# A nanobody against a cofactor biosynthesis domain

A tyrosine on a strand marks this site, with a helix to one side and a loop bearing leucine and phenylalanine to the other. The target is a dinitrogenase iron-molybdenum cofactor biosynthesis domain-containing protein from Bacteroidota.

Target sequence: MSKKKLAMPLENGYLAQHFGHSREFAFFEIEDNKIVKEYRQEPPPHAEGTIPRWLVQNQATDILVGGIGPKAIEILYNQGINVYVGVAVDEAVNLALDFINGDLKFGQNYCHH

Starting nanobody: QVQLVESGGGLVQSGDSLRLSCTASGRTFGIVVMGWYRQAPGKRRELVADIIAGILPRYADSVKGRFTISRDNTKDTVYLQMNSLKPEDTAVYYCNAKDGALNREYWGKGTQVTVSS

A model of the two together, with the target as the first chain:
């Protein structure tokens, strides 16, 4: 039995390509492999460490991204947040269900940077 | 439900290079960290290197500048390039993977690396 809060940056309702430039995040609270709450929130303005700290304040446990820099990964990992990079673009709810079901898909040619 | 299989160990001379590989099979989608630990006889198992999210490598101080960890495009295989090997690098090297989605940790059976002077 686990409680997770899955976060993902969005662009027009779909997973954003870049972690730091998104204007909207989706959050899914997951209990016993069921979505029990979904909400959206605008992240703070991009600055050093600001978005990762905000994700910690929102009690995120896992984050799905297309791309993300190593500094942000380090901050998130040190706070116990799992980071899934190169996730295929899809609508937020579909990605949350894929995460729950163990069906997440990743891009074939993930490029660092 | 994940299996890790190491390869590439062996006996080499001081100053030589060796490349370890570890391939994950099974339900691998949730693996967020892969890496290498080592254990010499009579010593504790220690982290050698890991790679977070396929992007952020981390190294033990004793191997910085000599070892390089990398992960292939499929995220199924991680490599440890070991250059300028020393006798103190002699150990069993274990592949490790952490699954964030299932909160599980997996270990390979290990591969022996022996560095002679």
């Amino acid at each position: 039995m686990s409680k997770k809060k899955l976060a993902m940056p969005l662009e027009n309702g779909y997973l954003a390509q870049h972690f730091g430039h998104s204007r909207e995040f989706a959050f899914f609270e997951i209990e016993d492999n069921k979505i029990v709450k979904e909400y959206r929130q605008e992240p703070p303005p991009h600055a050093e460490g600001t978005i990762p700290r905000w994700l910690v304040q929102n009690q995120a446990t896992d984050i799905l991204v297309g791309g993300i820099g190593p500094k942000a990964i380090e901050i998130l990992y040190n706070q116990g947040i799992n980071v899934y990079v190169g996730v295929a673009v899809d609508e937020a709810v579909n990605l949350a269900l894929d995460f729950i079901n163990g069906d997440l898909k990743f891009g074939q040619n993930y490029c660092h940077h | 439900q994940v299996q890790l299989v190491e390869s590439g160990g062996g006996l080499v001379q001081s100053g030589d290079s060796l490349r370890l590989s570890c391939t994950a099979s099974g339900r691998t989608f949730g693996i967020v960290v892969m890496g290498w630990y080592r254990q010499a006889p009579g010593k504790r198992r220690e982290l050698v290197a890991d790679i977070i999210a396929g992007i952020l490598p981390r190294y033990a101080d004793s191997v910085k500048g000599r070892f390089t960890i990398s992960r292939d495009n499929t995220k199924d295989t991680v490599y440890l390039q070991m250059n300028s090997l020393k006798p103190e690098d002699t150990a069993v090297y274990y592949c490790n993977a952490k699954d964030g989605a299932l909160n599980r940790e997996y270990w390979g059976k290990g591969t022996q690396v022996t560095v002679s002077s």

All structures and effects here come from computation, not experiment. Numbering runs sequentially along each chain, without an antibody scheme.

That tyrosine is the target's Y84. The nanobody's CDR1 lies against it and the loop at G102 and L104, CDR2 covers the helix at I73 and Y77, and CDR3 makes backbone hydrogen bonds to the strands. Every swap is in the nanobody, and each variant is built on the baseline, the best design so far.

## The CDR3 backbone and the target's loop

The G100K variant, modelled with the target, is seemingly a much weaker binder. The backbone of G100 hydrogen-bonds to the target's K4 and N82, whereas the variant finds no reliable pose. A lysine may be too bulky here, or be repelled by K4.

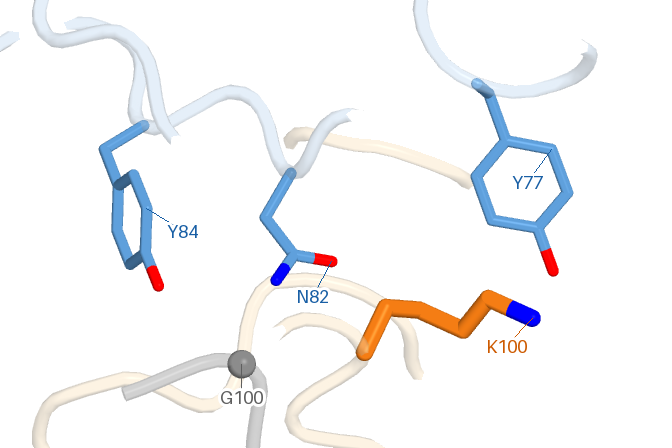
G100K laid onto the earlier pose near target Y77, N82 and Y84, with the old side chain gray, the new one orange and target residues blue. The close-ups each come from a single predicted structure, whose polar contacts are dashed; the description keeps to bonds found in a majority of the models.

R27Y is predicted to reduce affinity relative to the baseline. R27 only grazes the target's N101 and G102, yet with tyrosine the complex becomes uncertain. So light a contact doesn't explain the loss.

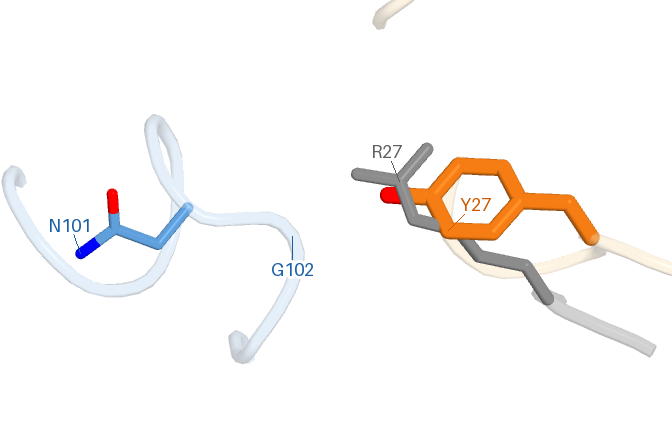
R27Y beside target N101 and G102.

Modelling F29T with V33R suggests poorer binding. F29 packs on the target's G102 and L104, and threonine replaces that packing with a hydrogen bond to the G102 backbone. R33 rests on target Y77, as valine does. Losing the ring is a plausible cost, though the arginine may share the blame.

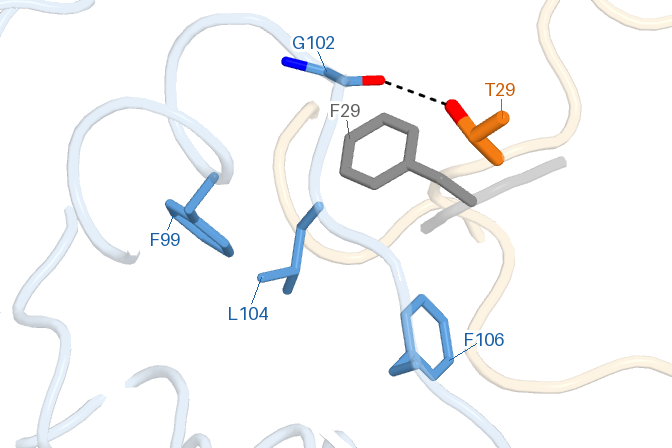
F29T with target F99, G102, L104 and F106.

## Around F106 and the strands

With G54Q in place, predicted binding stays about level. Glycine makes no steady contact, while glutamine packs on the target's F106, as the nanobody's V32 now does too. But G100 loses its bond to target N82, perhaps cancelling the gain. The baseline stays.

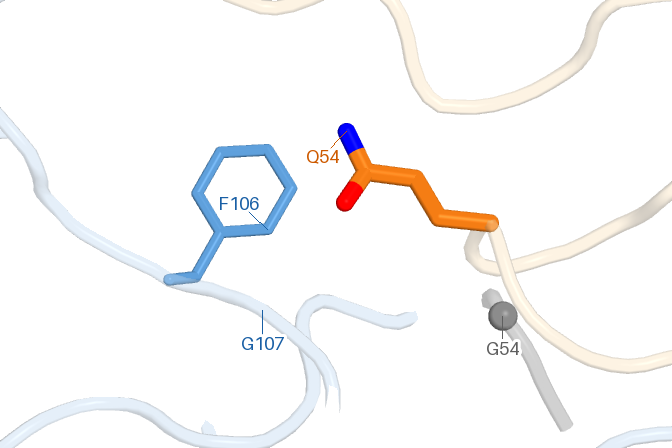
G54Q next to target F106 and G107.

The variant with A53G and A101G is expected to bind far less tightly than the baseline. A53 packs on target I73, and A101 touches target F99 while its backbone bonds to Y84. With two glycines, no dependable pose emerges. Each swap removes a methyl group and loosens a loop, so either could be responsible.

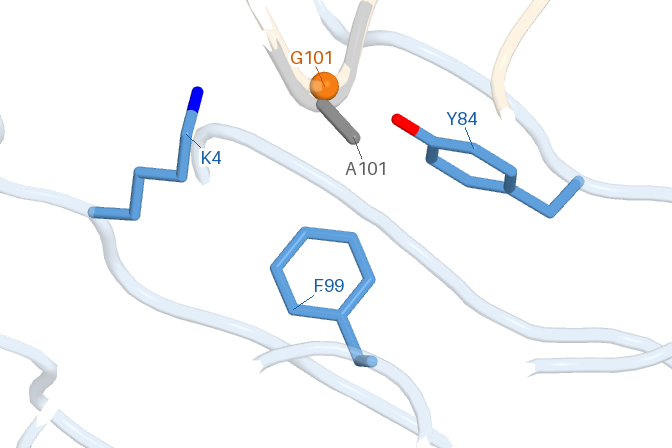
A101G among target K4, Y84 and F99.

The N103D and R104K variant is, in the model, seemingly no different as a binder. N103 only brushes the target's K4, whereas aspartate forms a salt bridge with it; neither residue at nanobody position 104 makes steady contact. Meanwhile R58 gains a hydrogen bond to target Y77 and V33 loses its packing there. The pair is not kept.

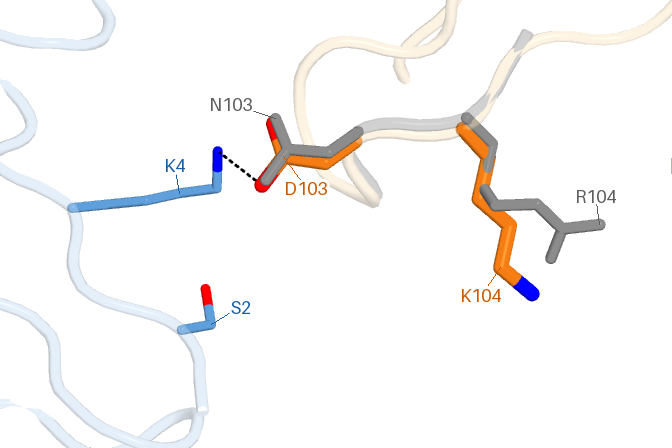
N103D and R104K near target S2 and K4.

V33F with A53E is predicted to reduce affinity sharply. The small originals pack on the target's helix, V33 on Y77 and A53 on I73, and the variant has no convincing pose. The ring may crowd the interface, or the glutamate may bury a charge against a nonpolar surface.

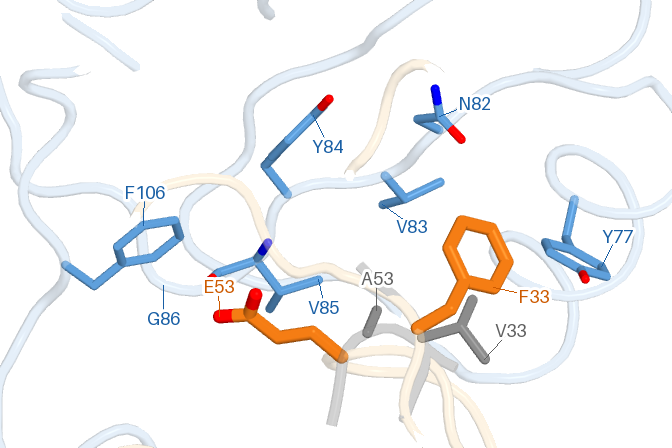
A53E and V33F laid onto the earlier pose, near target Y77, N82 to G86 and F106.

## The loop, the lysine and the helix

Modelling F29W with K98Y suggests better binding. Tryptophan keeps phenylalanine's packing on the target's G102 and L104, extends it to F99 and hydrogen-bonds to the G102 backbone. K98 has no steady partner, and Y98 merely skims target N82. Elsewhere, R58 and N103 gain hydrogen bonds to target Y77 and K4, respectively. The indole, with its broad face and NH donor, is the likelier contributor, though it is not tested alone. Both swaps enter the baseline.

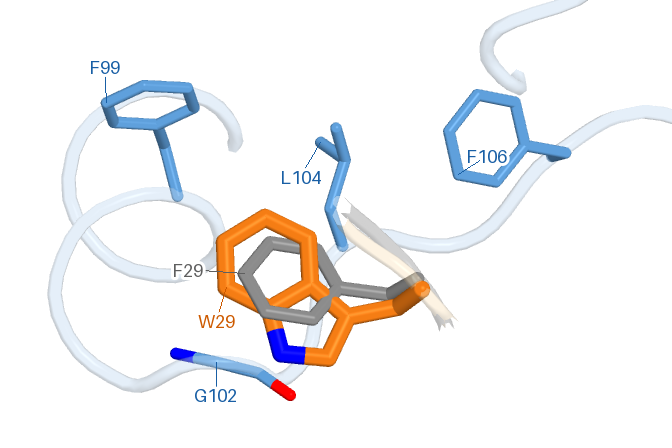
F29W against target F99, G102, L104 and F106.

With G54Q and N103D in place, computed binding rises. Q54 again reaches the target's F106, which glycine cannot. The nanobody's D103 keeps asparagine's hydrogen bond to target S2 and turns the one to K4 into a salt bridge. V32 picks up target F106 and L56 picks up P70, though R58 loses its bond to Y77. Both swaps appeared earlier in neutral variants, so the benefit may depend on their pairing or on the new background. Both are carried forward.

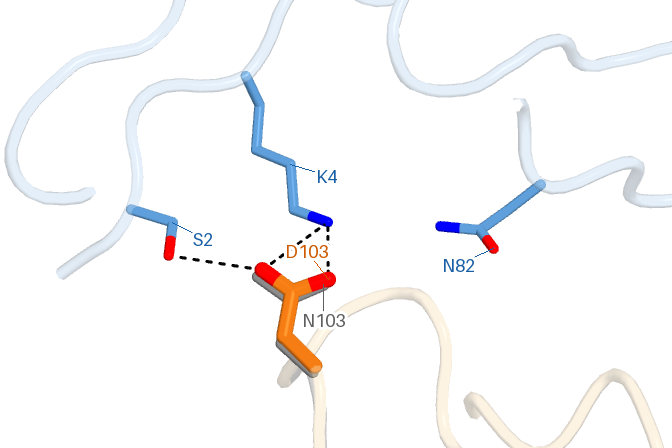
N103D with target S2, K4 and N82.

The variant with W29F and A53G is expected to bind much less tightly. In the baseline, W29 packs on the target's F99 and G102, and A53 on I73 and V83; the variant cannot be placed with confidence. Phenylalanine supports a pose in the starting design, which casts suspicion on the glycine without isolating it.

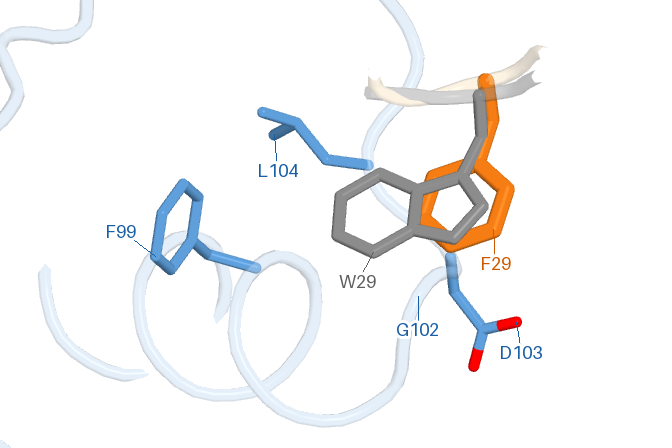
W29F laid onto the earlier pose, beside target F99, G102, D103 and L104.

The G30P and I52P variant is seemingly a far weaker binder when modelled. G30 lies lightly against the target's Y84 and I52 packs on I73 and Y77, but with the prolines no trustworthy pose remains. Proline restricts the backbone and removes its NH, so either loop could be distorted.

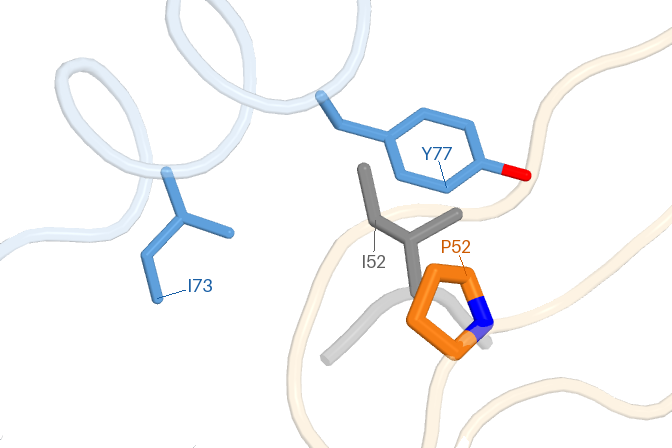
I52P facing target I73 and Y77.

## Over and around Y84

V32I with V33T is predicted to enhance affinity. V32 packs on the target's Y84 and F106, and isoleucine, one carbon larger, also reaches N82. T33 makes only glancing contact with target Y77, where valine packs. The G100 backbone gains a bond to Y84. Better filling at position 32 seems the simplest explanation, although the swaps come together. This becomes the baseline.

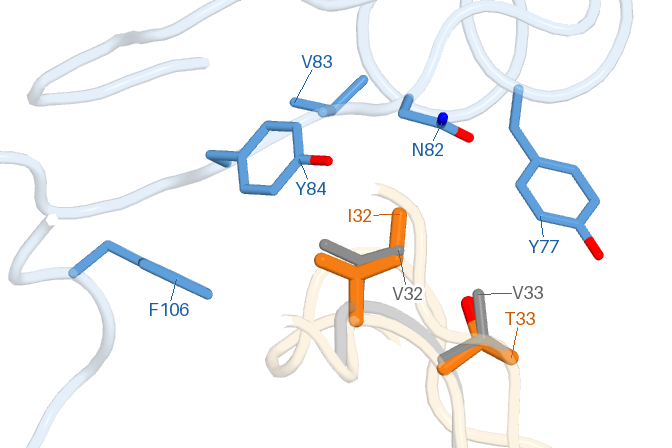
V32I and V33T with target Y77, N82, V83, Y84 and F106.

Modelling D99N suggests better binding, although neither residue makes steady contact with the target. The changes are elsewhere: W29 bonds to the backbone of target L104, and Q54 packs on V85 and G107, while G100 loses its bond to Y84 and A101 its packing on target F99. Removing the charge may let the loops settle differently, but the contacts don't establish a cause. N99 is kept.

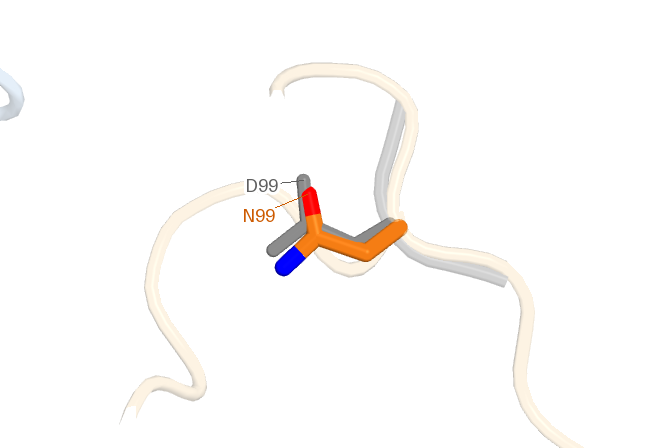
D99N, with no target residue close enough to be drawn.

With I31R and Y98R in place, predicted binding falls steeply. I31 only just meets the target's F106, as Y98 does N82, yet the variant has no reliable pose. These faint contacts explain little; two long, charged side chains may disturb the loops or the interface rim.

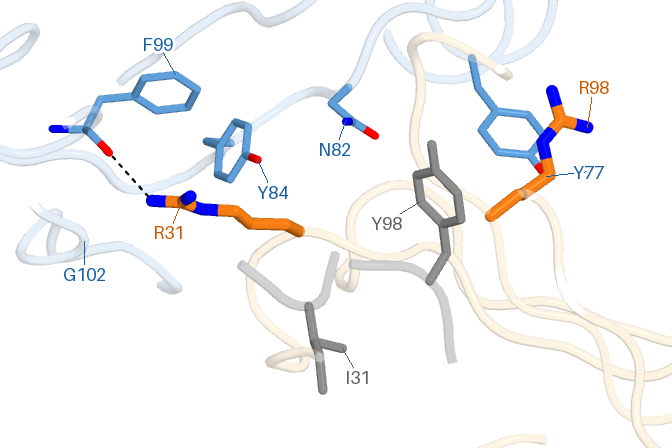
I31R and Y98R near target Y77, N82, Y84, F99 and G102.

The variant with W29F and Q54F is expected to bind less tightly than the baseline. F29 retains the target's G102, L104 and F106 but gives up tryptophan's packing on F99 and its bond to the L104 backbone. F54 still packs on target F106 and G107, but lacks glutamine's packing on V85 and its bonds to the V83 and V85 backbones. Both phenyl rings lack hydrogen-bonding groups, which probably matters beside exposed backbone.

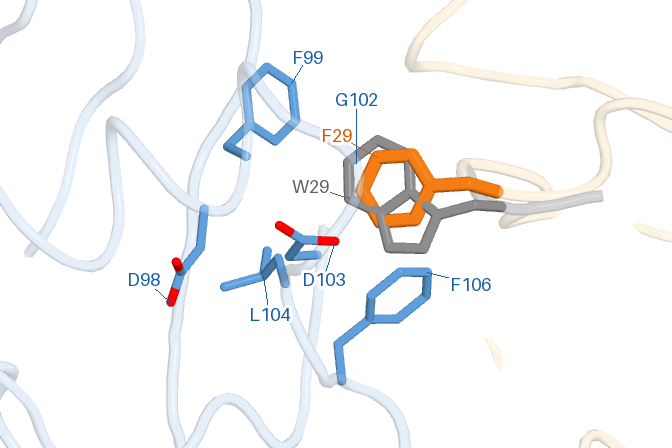
W29F with target D98, F99, G102, D103, L104 and F106.

The I32A variant, modelled with the target, is seemingly a much weaker binder. Isoleucine packs on the target's N82, Y84 and F106, while alanine scarcely reaches N82. Q54 also loses its packing on target V85, and G100 and A101 lose their backbone bonds to N82 and Y84, respectively. This single swap suggests that bulk at position 32 supports contacts in the other two loops.

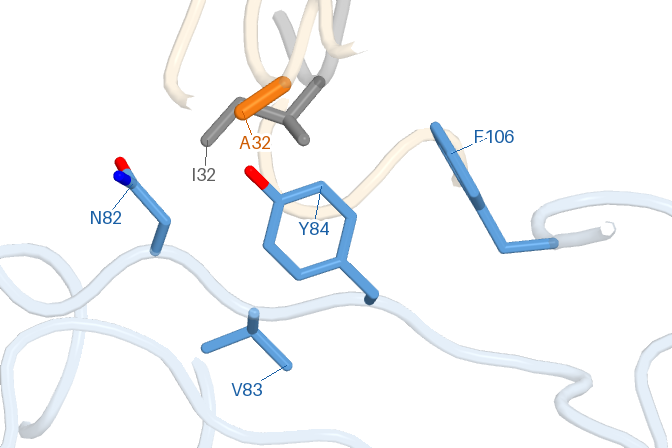
I32A beside target N82, V83, Y84 and F106.

## What the target asks of a binder

The best design overall carries F29W, V32I, V33T, G54Q, K98Y, D99N and N103D. It has a confidently modelled interface and is predicted to bind far better than the start.

Final nanobody: QVQLVESGGGLVQSGDSLRLSCTASGRTWGIITMGWYRQAPGKRRELVADIIAQILPRYADSVKGRFTISRDNTKDTVYLQMNSLKPEDTAVYYCNAYNGALDREYWGKGTQVTVSS

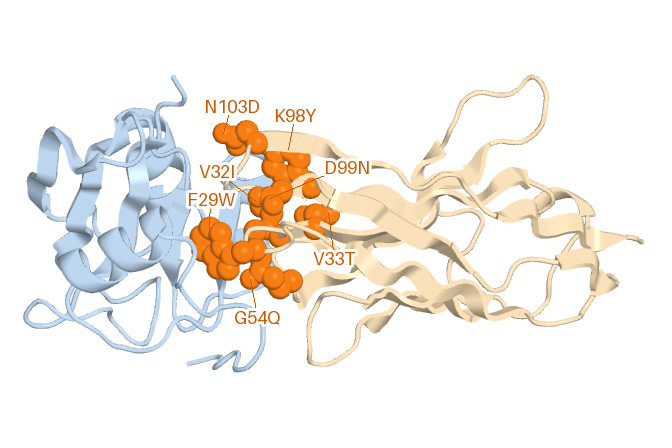
The final complex, with the target pale blue, the nanobody pale orange and side chains that differ from the start as orange spheres.

The predictions favor a branched hydrophobic side chain at nanobody position 32, over the target's Y84 and F106, and tryptophan at 29, packing on the target's loop and bonding to its backbone. They favor glutamine at 54 for the V83 and V85 backbones and, in that company, aspartate at 103 opposite target K4. Asparagine is preferred to aspartate at 99, without direct contact.

The favored design keeps I52, A53, I55 and L56 as a nonpolar cover for target I73, with R58 on Y77. G100 and A101 bring their backbones to target K4, N82 and Y84, while framework R71 and K75 bond to the backbones of target G107 and F106.

The clearest things to avoid are shrinking position 32 and placing lysine at 100, followed by tyrosine at 27. On the weaker evidence of paired swaps, the predictions also disfavor glycine or glutamate at 53, glycine at 101, large residues at 33, threonine at 29, phenylalanine at 54, prolines at 30 and 52, and arginines at 31 and 98.